The target is a bacterial Rrf2 family protein.

Target sequence: MKISVRFTAAVHTLLCIRYFEKDMRVTSDFISASTGVNAVIIRKILLQLQKAGLVETAAGVGGSHLAQTADKITLLDVYNAINEGDEERDIFNFHPKPNPKCPVGRKIHLVLDDKLDDAQNAMKDSLSKTTIADLSKDI

Starting minibinder: MSERERLEMEMEELEKLATRLMRLAQELMRRAEDDPEASRLAEITMEKIMAVVREVRRVRERMNQ

Computed backbone of the complex, before any changes:
Amino acid sequence: MKISVRFTAAVHTLLCIRYFEKDMRVTSDFISASTGVNAVIIRKILLQLQKAGLVETAAGVGGSHLAQTADKITLLDVYNAINEGDEERDIFNFHPKPNPKCPVGRKIHLVLDDKLDDAQNAMKDSLSKTTIADLSKDI
Amino acid sequence: MSERERLEMEMEELEKLATRLMRLAQELMRRAEDDPEASRLAEITMEKIMAVVREVRRVRERMNQ
Repeated sequence: MKISVRFTAAVHTLLCIRYFEKDMRVTSDFISASTGVNAVIIRKILLQLQKAGLVETAAGVGGSHLAQTADKITLLDVYNAINEGDEERDIFNFHPKPNPKCPVGRKIHLVLDDKLDDAQNAMKDSLSKTTIADLSKDI
Repeated sequence: MSERERLEMEMEELEKLATRLMRLAQELMRRAEDDPEASRLAEITMEKIMAVVREVRRVRERMNQ
């Protein structure tokens, strides 16, 4: 739940910047008001997006801008940005220490890992097909 | 104060107003499930936000002339 909220808030943040940036400074307070997400969290999202090269933020109490054209920013880019930093997270977490003496435990990775990779790659492939520009067509 | 400084202050005031109006719209939508008038007021507030945003753009255009 919390991971998906950060992702959707990040997408909303980029759409908000794209929509308003040519007219006004788009600050973290304005984005917070639009998303309904606490401004501290919005500032953290903006730092992650900036580190990933998706936004630029002016020093001080300046606004944010897209650092790339919206047609080049995919939902996968956003997903990777909010999961980047200390760790990149798979959508599946394996239980620790399957028993290597158990016939099932010793083989669970062998039989399951490729299926989980396939599922994760399918999700990432789907996210790579949609850009911020695609979403903004319906706003 | 110079004309440019005057215009910059006007833009900043309008941007802050847009933010306050957006927060008001958000608060009204939190109440809209129990109060249909809150939903209507939020829509009117959004219309005002868009007018404020257009005015920011007009002031910025004057600064560039």

Nothing here has been assayed; the structures and every effect on binding are a model's predictions.

The first round makes three edits to the binder: R to Q at position 23, Q to S at 26 and R to Q at 60. With these, the predicted complex seems more loosely bound. R23, on the binder's first helix, had hydrogen-bonded to the backbone of target D29 and lain against target A33, whereas glutamine only grazes A33. The other two positions make marginal contacts before and after. Shortening the side chain at 23 may be the cost, but the edits cannot be separated, and the starting sequence remains the working design.

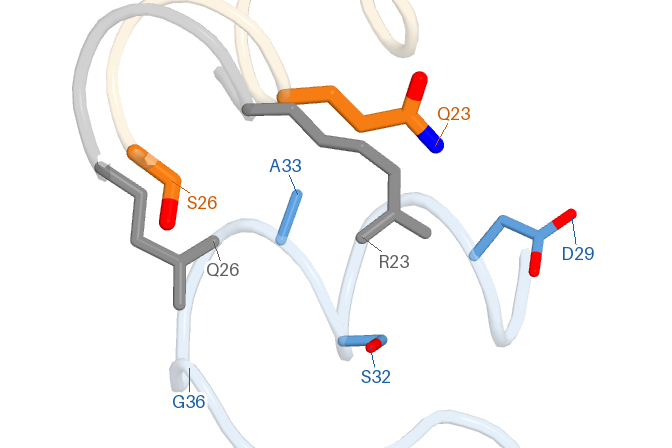
R to Q at 23 and Q to S at 26 near target D29, S32, A33 and G36, with old side chains gray, new ones orange and target residues blue. Only one of the repeated predictions is pictured each time, with dashes for its possible hydrogen bonds; a bond that most other predictions lack is treated as absent in the text.

Next come M to E at position 22, R to V at 23 and V to N at 56. These presumably leave the binder far inferior to the working design. The model no longer places it reliably, so we have only the old contacts to go on. Binder M22 lay across target F30, A33 and S34, and V56, on the second helix, rested on target M24. Putting a charge and an amide on such largely nonpolar surfaces is plausibly expensive, and R23's hydrogen bond is forfeited too.

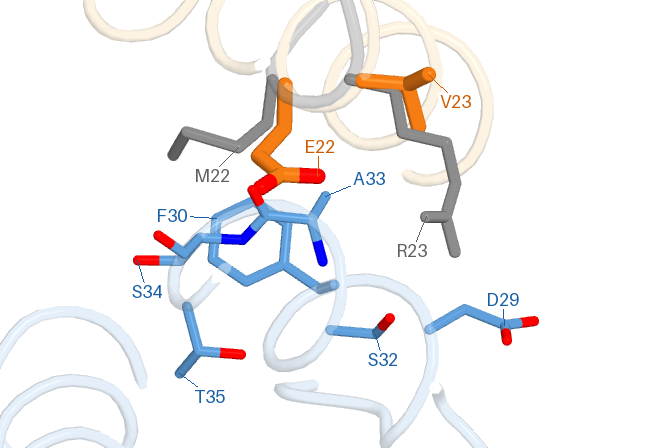
M to E at 22 and R to V at 23, overlaid on the earlier pose beside target D29, F30, A33 and S34.

The third round tries E to R at position 12 and R to F at both 57 and 60. In the predictions, this appears to compromise binding severely. Again there is no trustworthy binding mode. Binder R57 had formed a salt bridge with target D23, which phenylalanine cannot replace, and position 12 now brings a positive charge near target R25. Either could contribute.

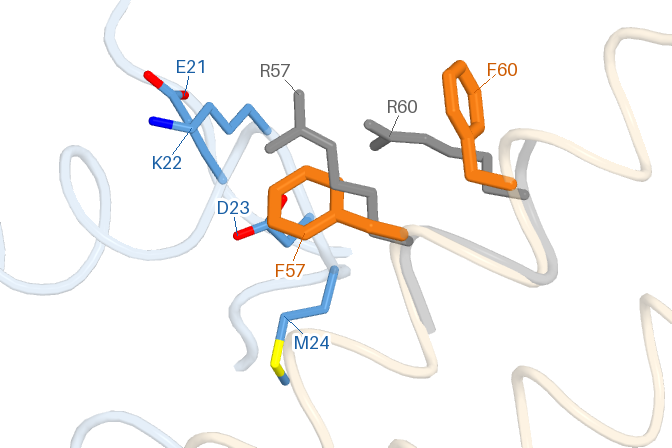
R to F at 57 and 60, overlaid on the earlier pose near target K22, D23 and M24.

For this binder, V to T at position 56 is predicted to be binding-neutral. Threonine has nearly the shape of valine and still rests on target M24, although binder V53 loses its own contact with that methionine. A small hydroxyl seems tolerable here, but the working design keeps valine.

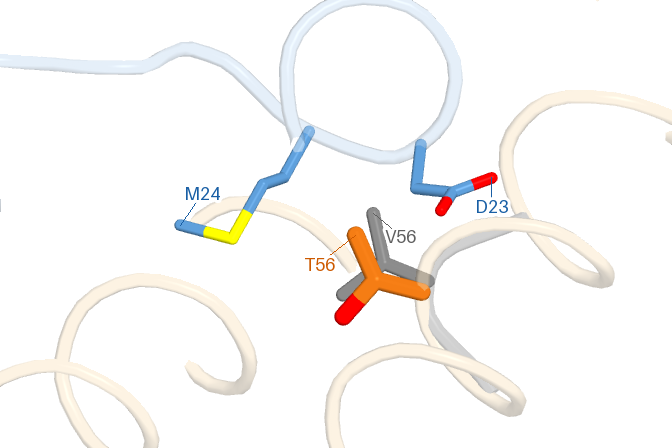
V to T at 56, with target D23 and M24.

With E to F at position 15, the modelled complex seems much more loosely bound. This first-helix glutamate lies against target M24 and R25, hydrogen-bonds to the R25 backbone and forms a salt bridge with its side chain. Phenylalanine keeps the packing but neither polar interaction. Elsewhere, binder M50 comes off target F20, and R23 and V56 lose packing contacts, while a few new contacts form. The ring apparently both removes an anchor and disturbs the fit.

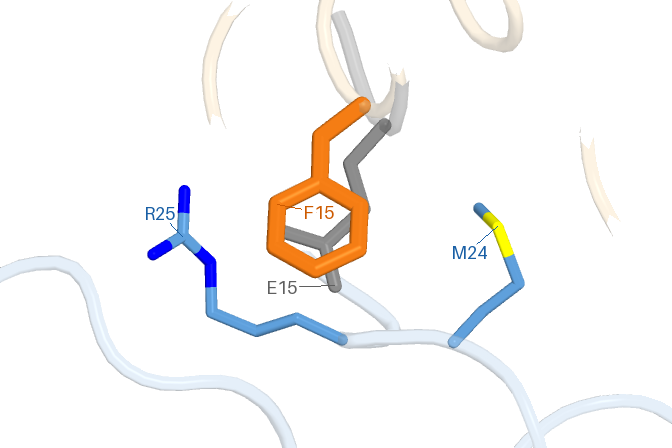
E to F at 15, with target M24 and R25.

The following round combines A to K at position 18, V to A at 56 and R to E at 60. The result is expected to bind far less well than the working design. No dependable arrangement emerges for the complex. Binder A18 sat just at the edge of target M24 and F30, probably a poor place for a long, charged lysine. Alanine at 56 also offers M24 less surface, and glutamate at 60 would be near the acidic target D23.

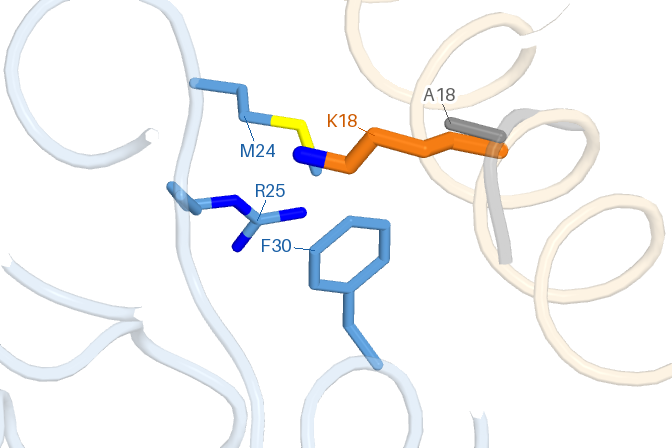
A to K at 18, overlaid on the earlier pose near target M24, R25 and F30.

Per the model, A to T at position 18 appears to weaken binding. The threonine makes fuller contact with target M24 than alanine did, while binder V53 loses touch with it. That same loss was harmless with threonine at 56, so the contacts do not fully explain the result. Position 18 may simply prefer something small and nonpolar.

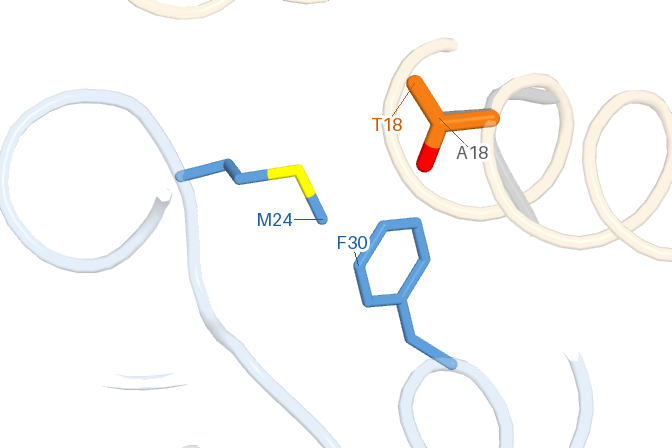
A to T at 18, with target M24 and F30.

For this binder, T to S at position 19 is predicted to hinder binding greatly. Binder T19 sits snugly against target D29 and F30; serine merely brushes these and nearby T27 and A33. Binder E15 also slips off target M24, and R23 loses its hydrogen bond to the D29 backbone. Only a methyl group has gone, so I infer that it helps seat this stretch of the first helix.

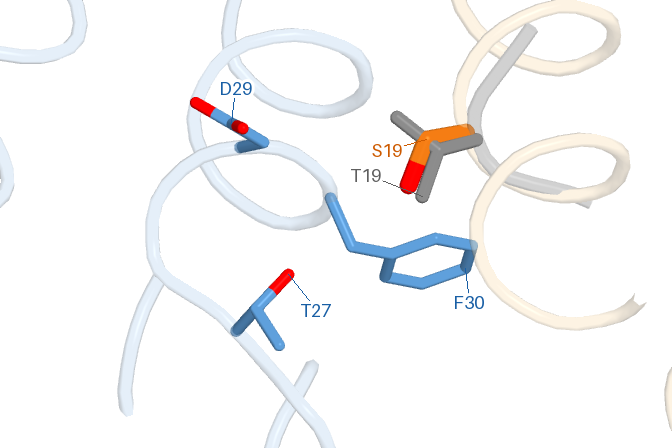
T to S at 19, with target T27, D29 and F30.

With Q to L at position 26, the predicted complex seems more tightly bound. The glutamine only skimmed target A33 and G36, whereas leucine settles onto G36. Glycine leaves its backbone exposed, and a nonpolar side chain can probably cover it without the cost of stripping water from an amide. Binder A18 also gains contact with target M24, and R23 moves its hydrogen bond from target D29 to S32. L26 joins the working design.

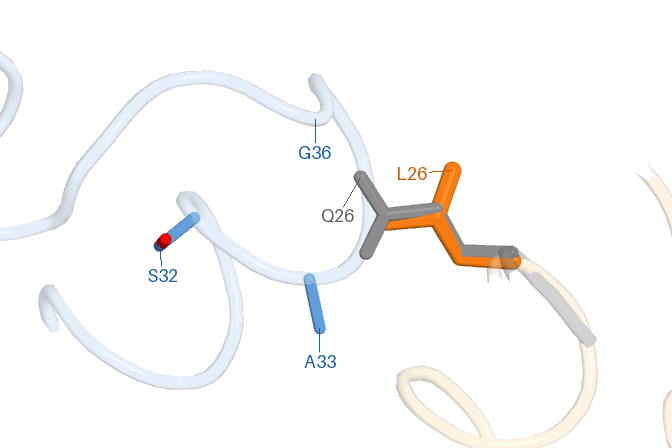
Q to L at 26, with target S32, A33 and G36.

Then come S to T at position 2, E to P at 33 and I to V at 49. In terms of binding the target, they presumably make the binder superior to the working design. None of these binder positions touches the target consistently, before or after: 2 and 33 are in loops, and 49 is on the second helix. Binder A18 actually loses its contact with target M24, so the contacts offer no explanation. An effect on the binder's own fold is possible. All three edits are carried forward.

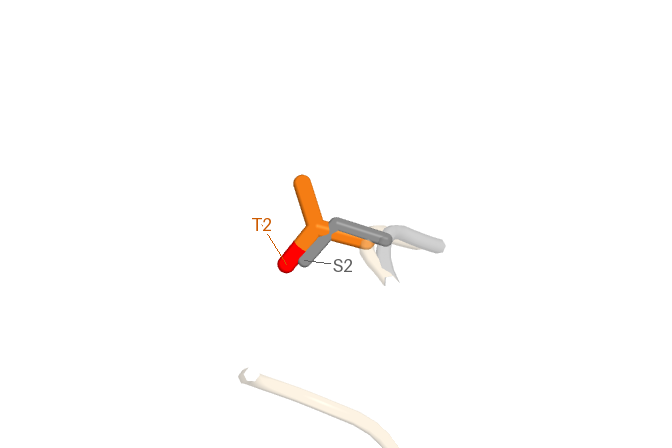
S to T at 2, with no target residue near enough to draw.

The next edits are E to D at position 12, V to E at 53 and R to Q at 60. In the predictions, they appear to compromise binding badly. The model cannot settle on a placement. Binder V53 had nestled among target F20, D23 and M24, so a glutamate there would face both hydrophobic side chains and another acid. That is my main suspect, although R60, which in the working design now hydrogen-bonds to the backbone of target K22, is replaced as well.

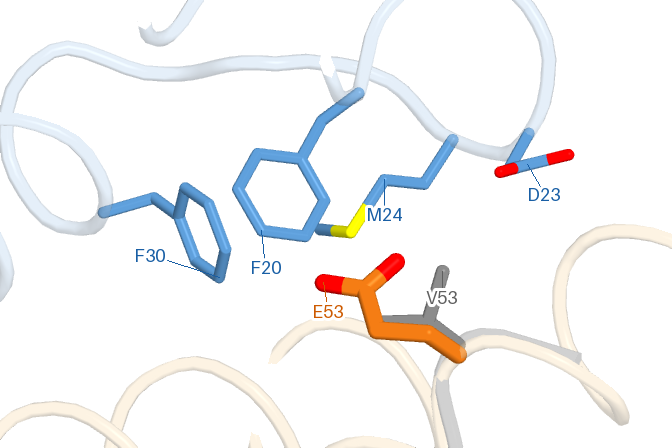
V to E at 53, overlaid on the earlier pose among target F20, D23, M24 and F30.

For this binder, E to M at position 15 is expected to hinder binding. Like phenylalanine, methionine lies against target M24 and R25 but supplies neither the salt bridge nor the backbone hydrogen bond. The predicted penalty is milder, perhaps because a flexible chain fits more easily than a ring. Both results point to the value of the carboxylate.

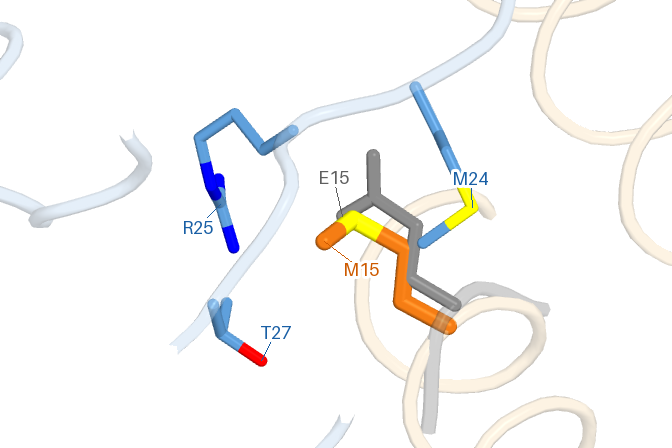
E to M at 15, with target M24, R25 and T27.

With E to D at position 12 alone, the modelled complex seems just as tightly bound. The aspartate forms a salt bridge with target R25, which the glutamate hardly reached. R25 is already paired with binder E15, so another partner may add little. The edit is not kept, but it suggests that the earlier failure involving D12 came from position 53 or 60.

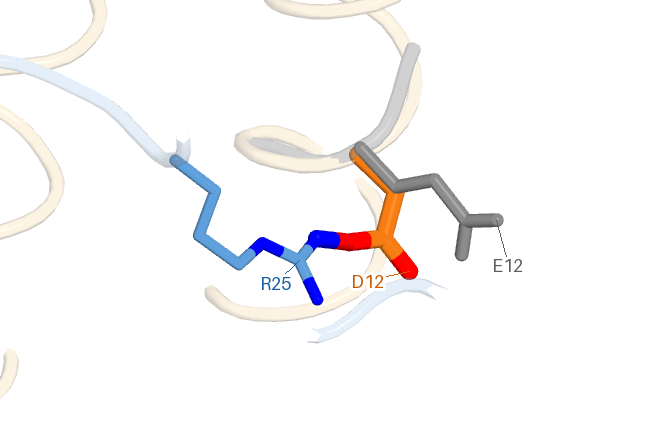
E to D at 12, with target R25.

Another round brings R to V at position 23, M to K at 50 and V to Q at 56. These presumably make the binder much inferior to the working design. V23 cannot hydrogen-bond to target S32 and only grazes A33. K50 abandons target F20, which methionine had covered, and Q56 makes just glancing contact with target D23 and M24. Binder E15 and V53 also let go of M24. With both helices losing their hold, no single edit can be blamed.

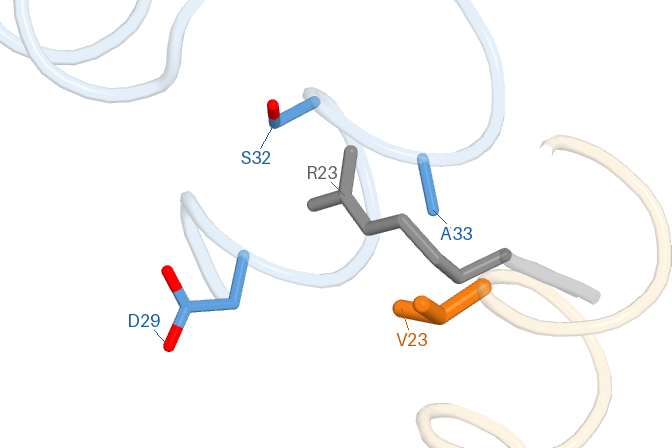
R to V at 23, with target D29, S32 and A33.

Per the model, M to P at position 1, I to E at 44 and V to L at 56 together appear to be neutral. Binder positions 1 and 44 stay clear of the target. Leucine rests on target M24 as valine did, while binder V53 loses that contact. Position 56 seems to accept a somewhat larger aliphatic group without profiting from it, and the working design is unchanged.

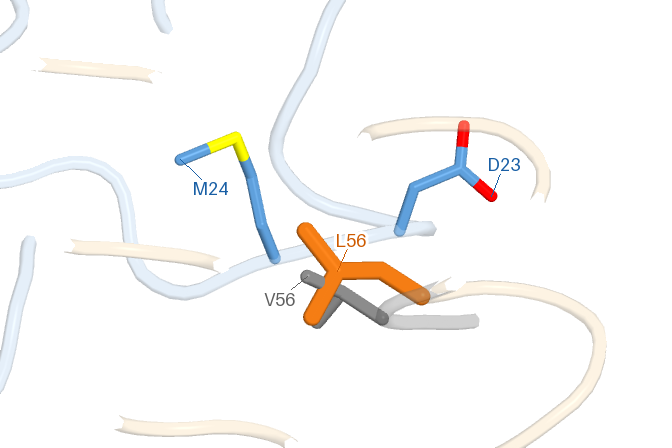
V to L at 56, with target D23 and M24.

For this binder, E to K at position 15, V to L at 53 and R to L at 57 are predicted to hinder binding severely. No convincing complex is found. Lysine would face target R25 with a like charge, L57 cannot pair with target D23, and L53 adds bulk beside target F20 and M24. Given the other results at 15, the charge reversal is a likely contributor, but it is not isolated here.

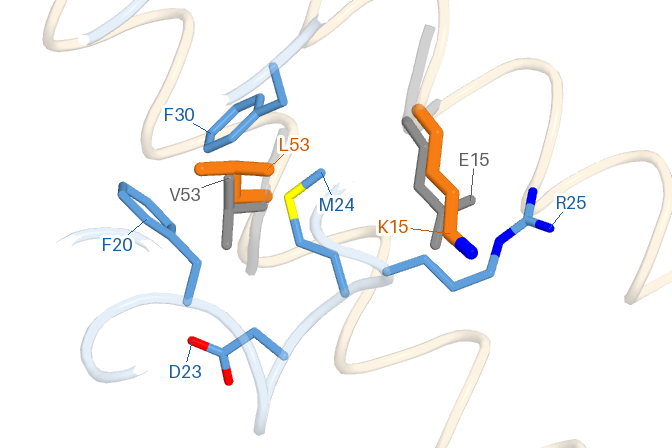
E to K at 15 and V to L at 53, overlaid on the earlier pose near target F20, D23, M24 and R25.

With V to R at position 56, the predicted complex seems far more loosely bound. Arginine still lies against target M24, but its positive charge ends up close to target R25. Since threonine and leucine were tolerated here, repulsion is the likeliest explanation.

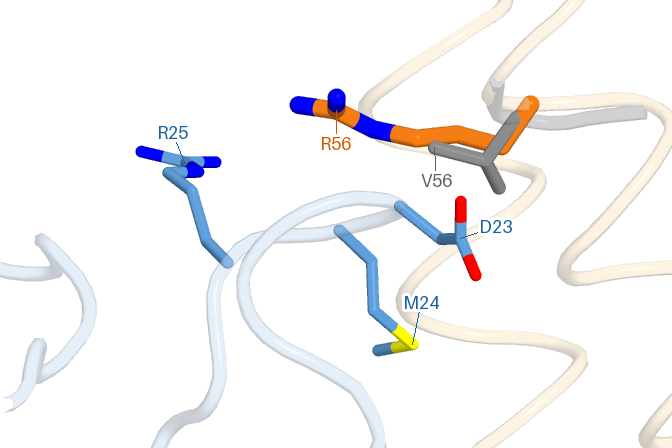
V to R at 56, with target D23, M24 and R25.

The best design overall carries Q to L at position 26, along with S to T at 2, E to P at 33 and I to V at 49. It is predicted to bind far better than the start, with a confidently modelled interface.

Final sequence: MTERERLEMEMEELEKLATRLMRLALELMRRAPDDPEASRLAEITMEKVMAVVREVRRVRERMNQ

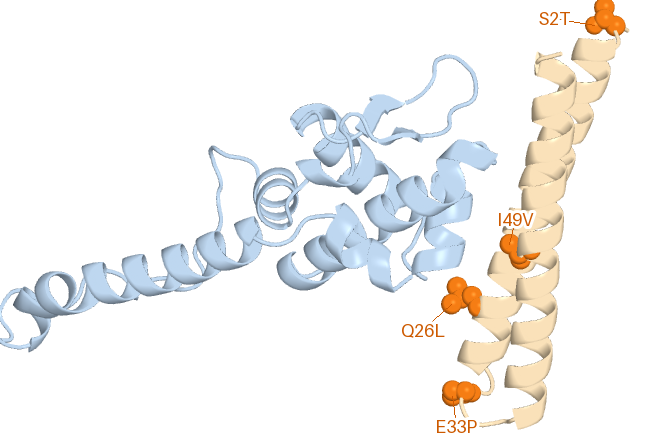
The final complex, with the target pale blue, the binder pale orange and side chains that differ from the start as orange spheres.

For this target, the predictions favor nonpolar packing flanked by well-matched charges. On the binder's first helix, the clearest preferences are glutamate at 15 for target R25, threonine at 19 against target D29 and F30, alanine at 18, and leucine at 26 over target A33 and G36. Binder M22 covers target F30, A33 and S34, R23 hydrogen-bonds to target S32, and R30 reaches the backbone of target G36.

On the second helix, the favored design has hydrophobic M50 and V53 against target F20, and a modest, uncharged side chain at 56 on target M24. Binder R57 pairs with target D23, and R60 bonds to the backbone of target K22. Positions 22, 23, 50, 53, 57 and 60 were only changed in combination, so their individual needs are less certain. The predictions argue against losing the acid at 15, trimming T19, placing charges on the nonpolar patches around target F20, M24 and F30, or bringing a positive charge near target R25.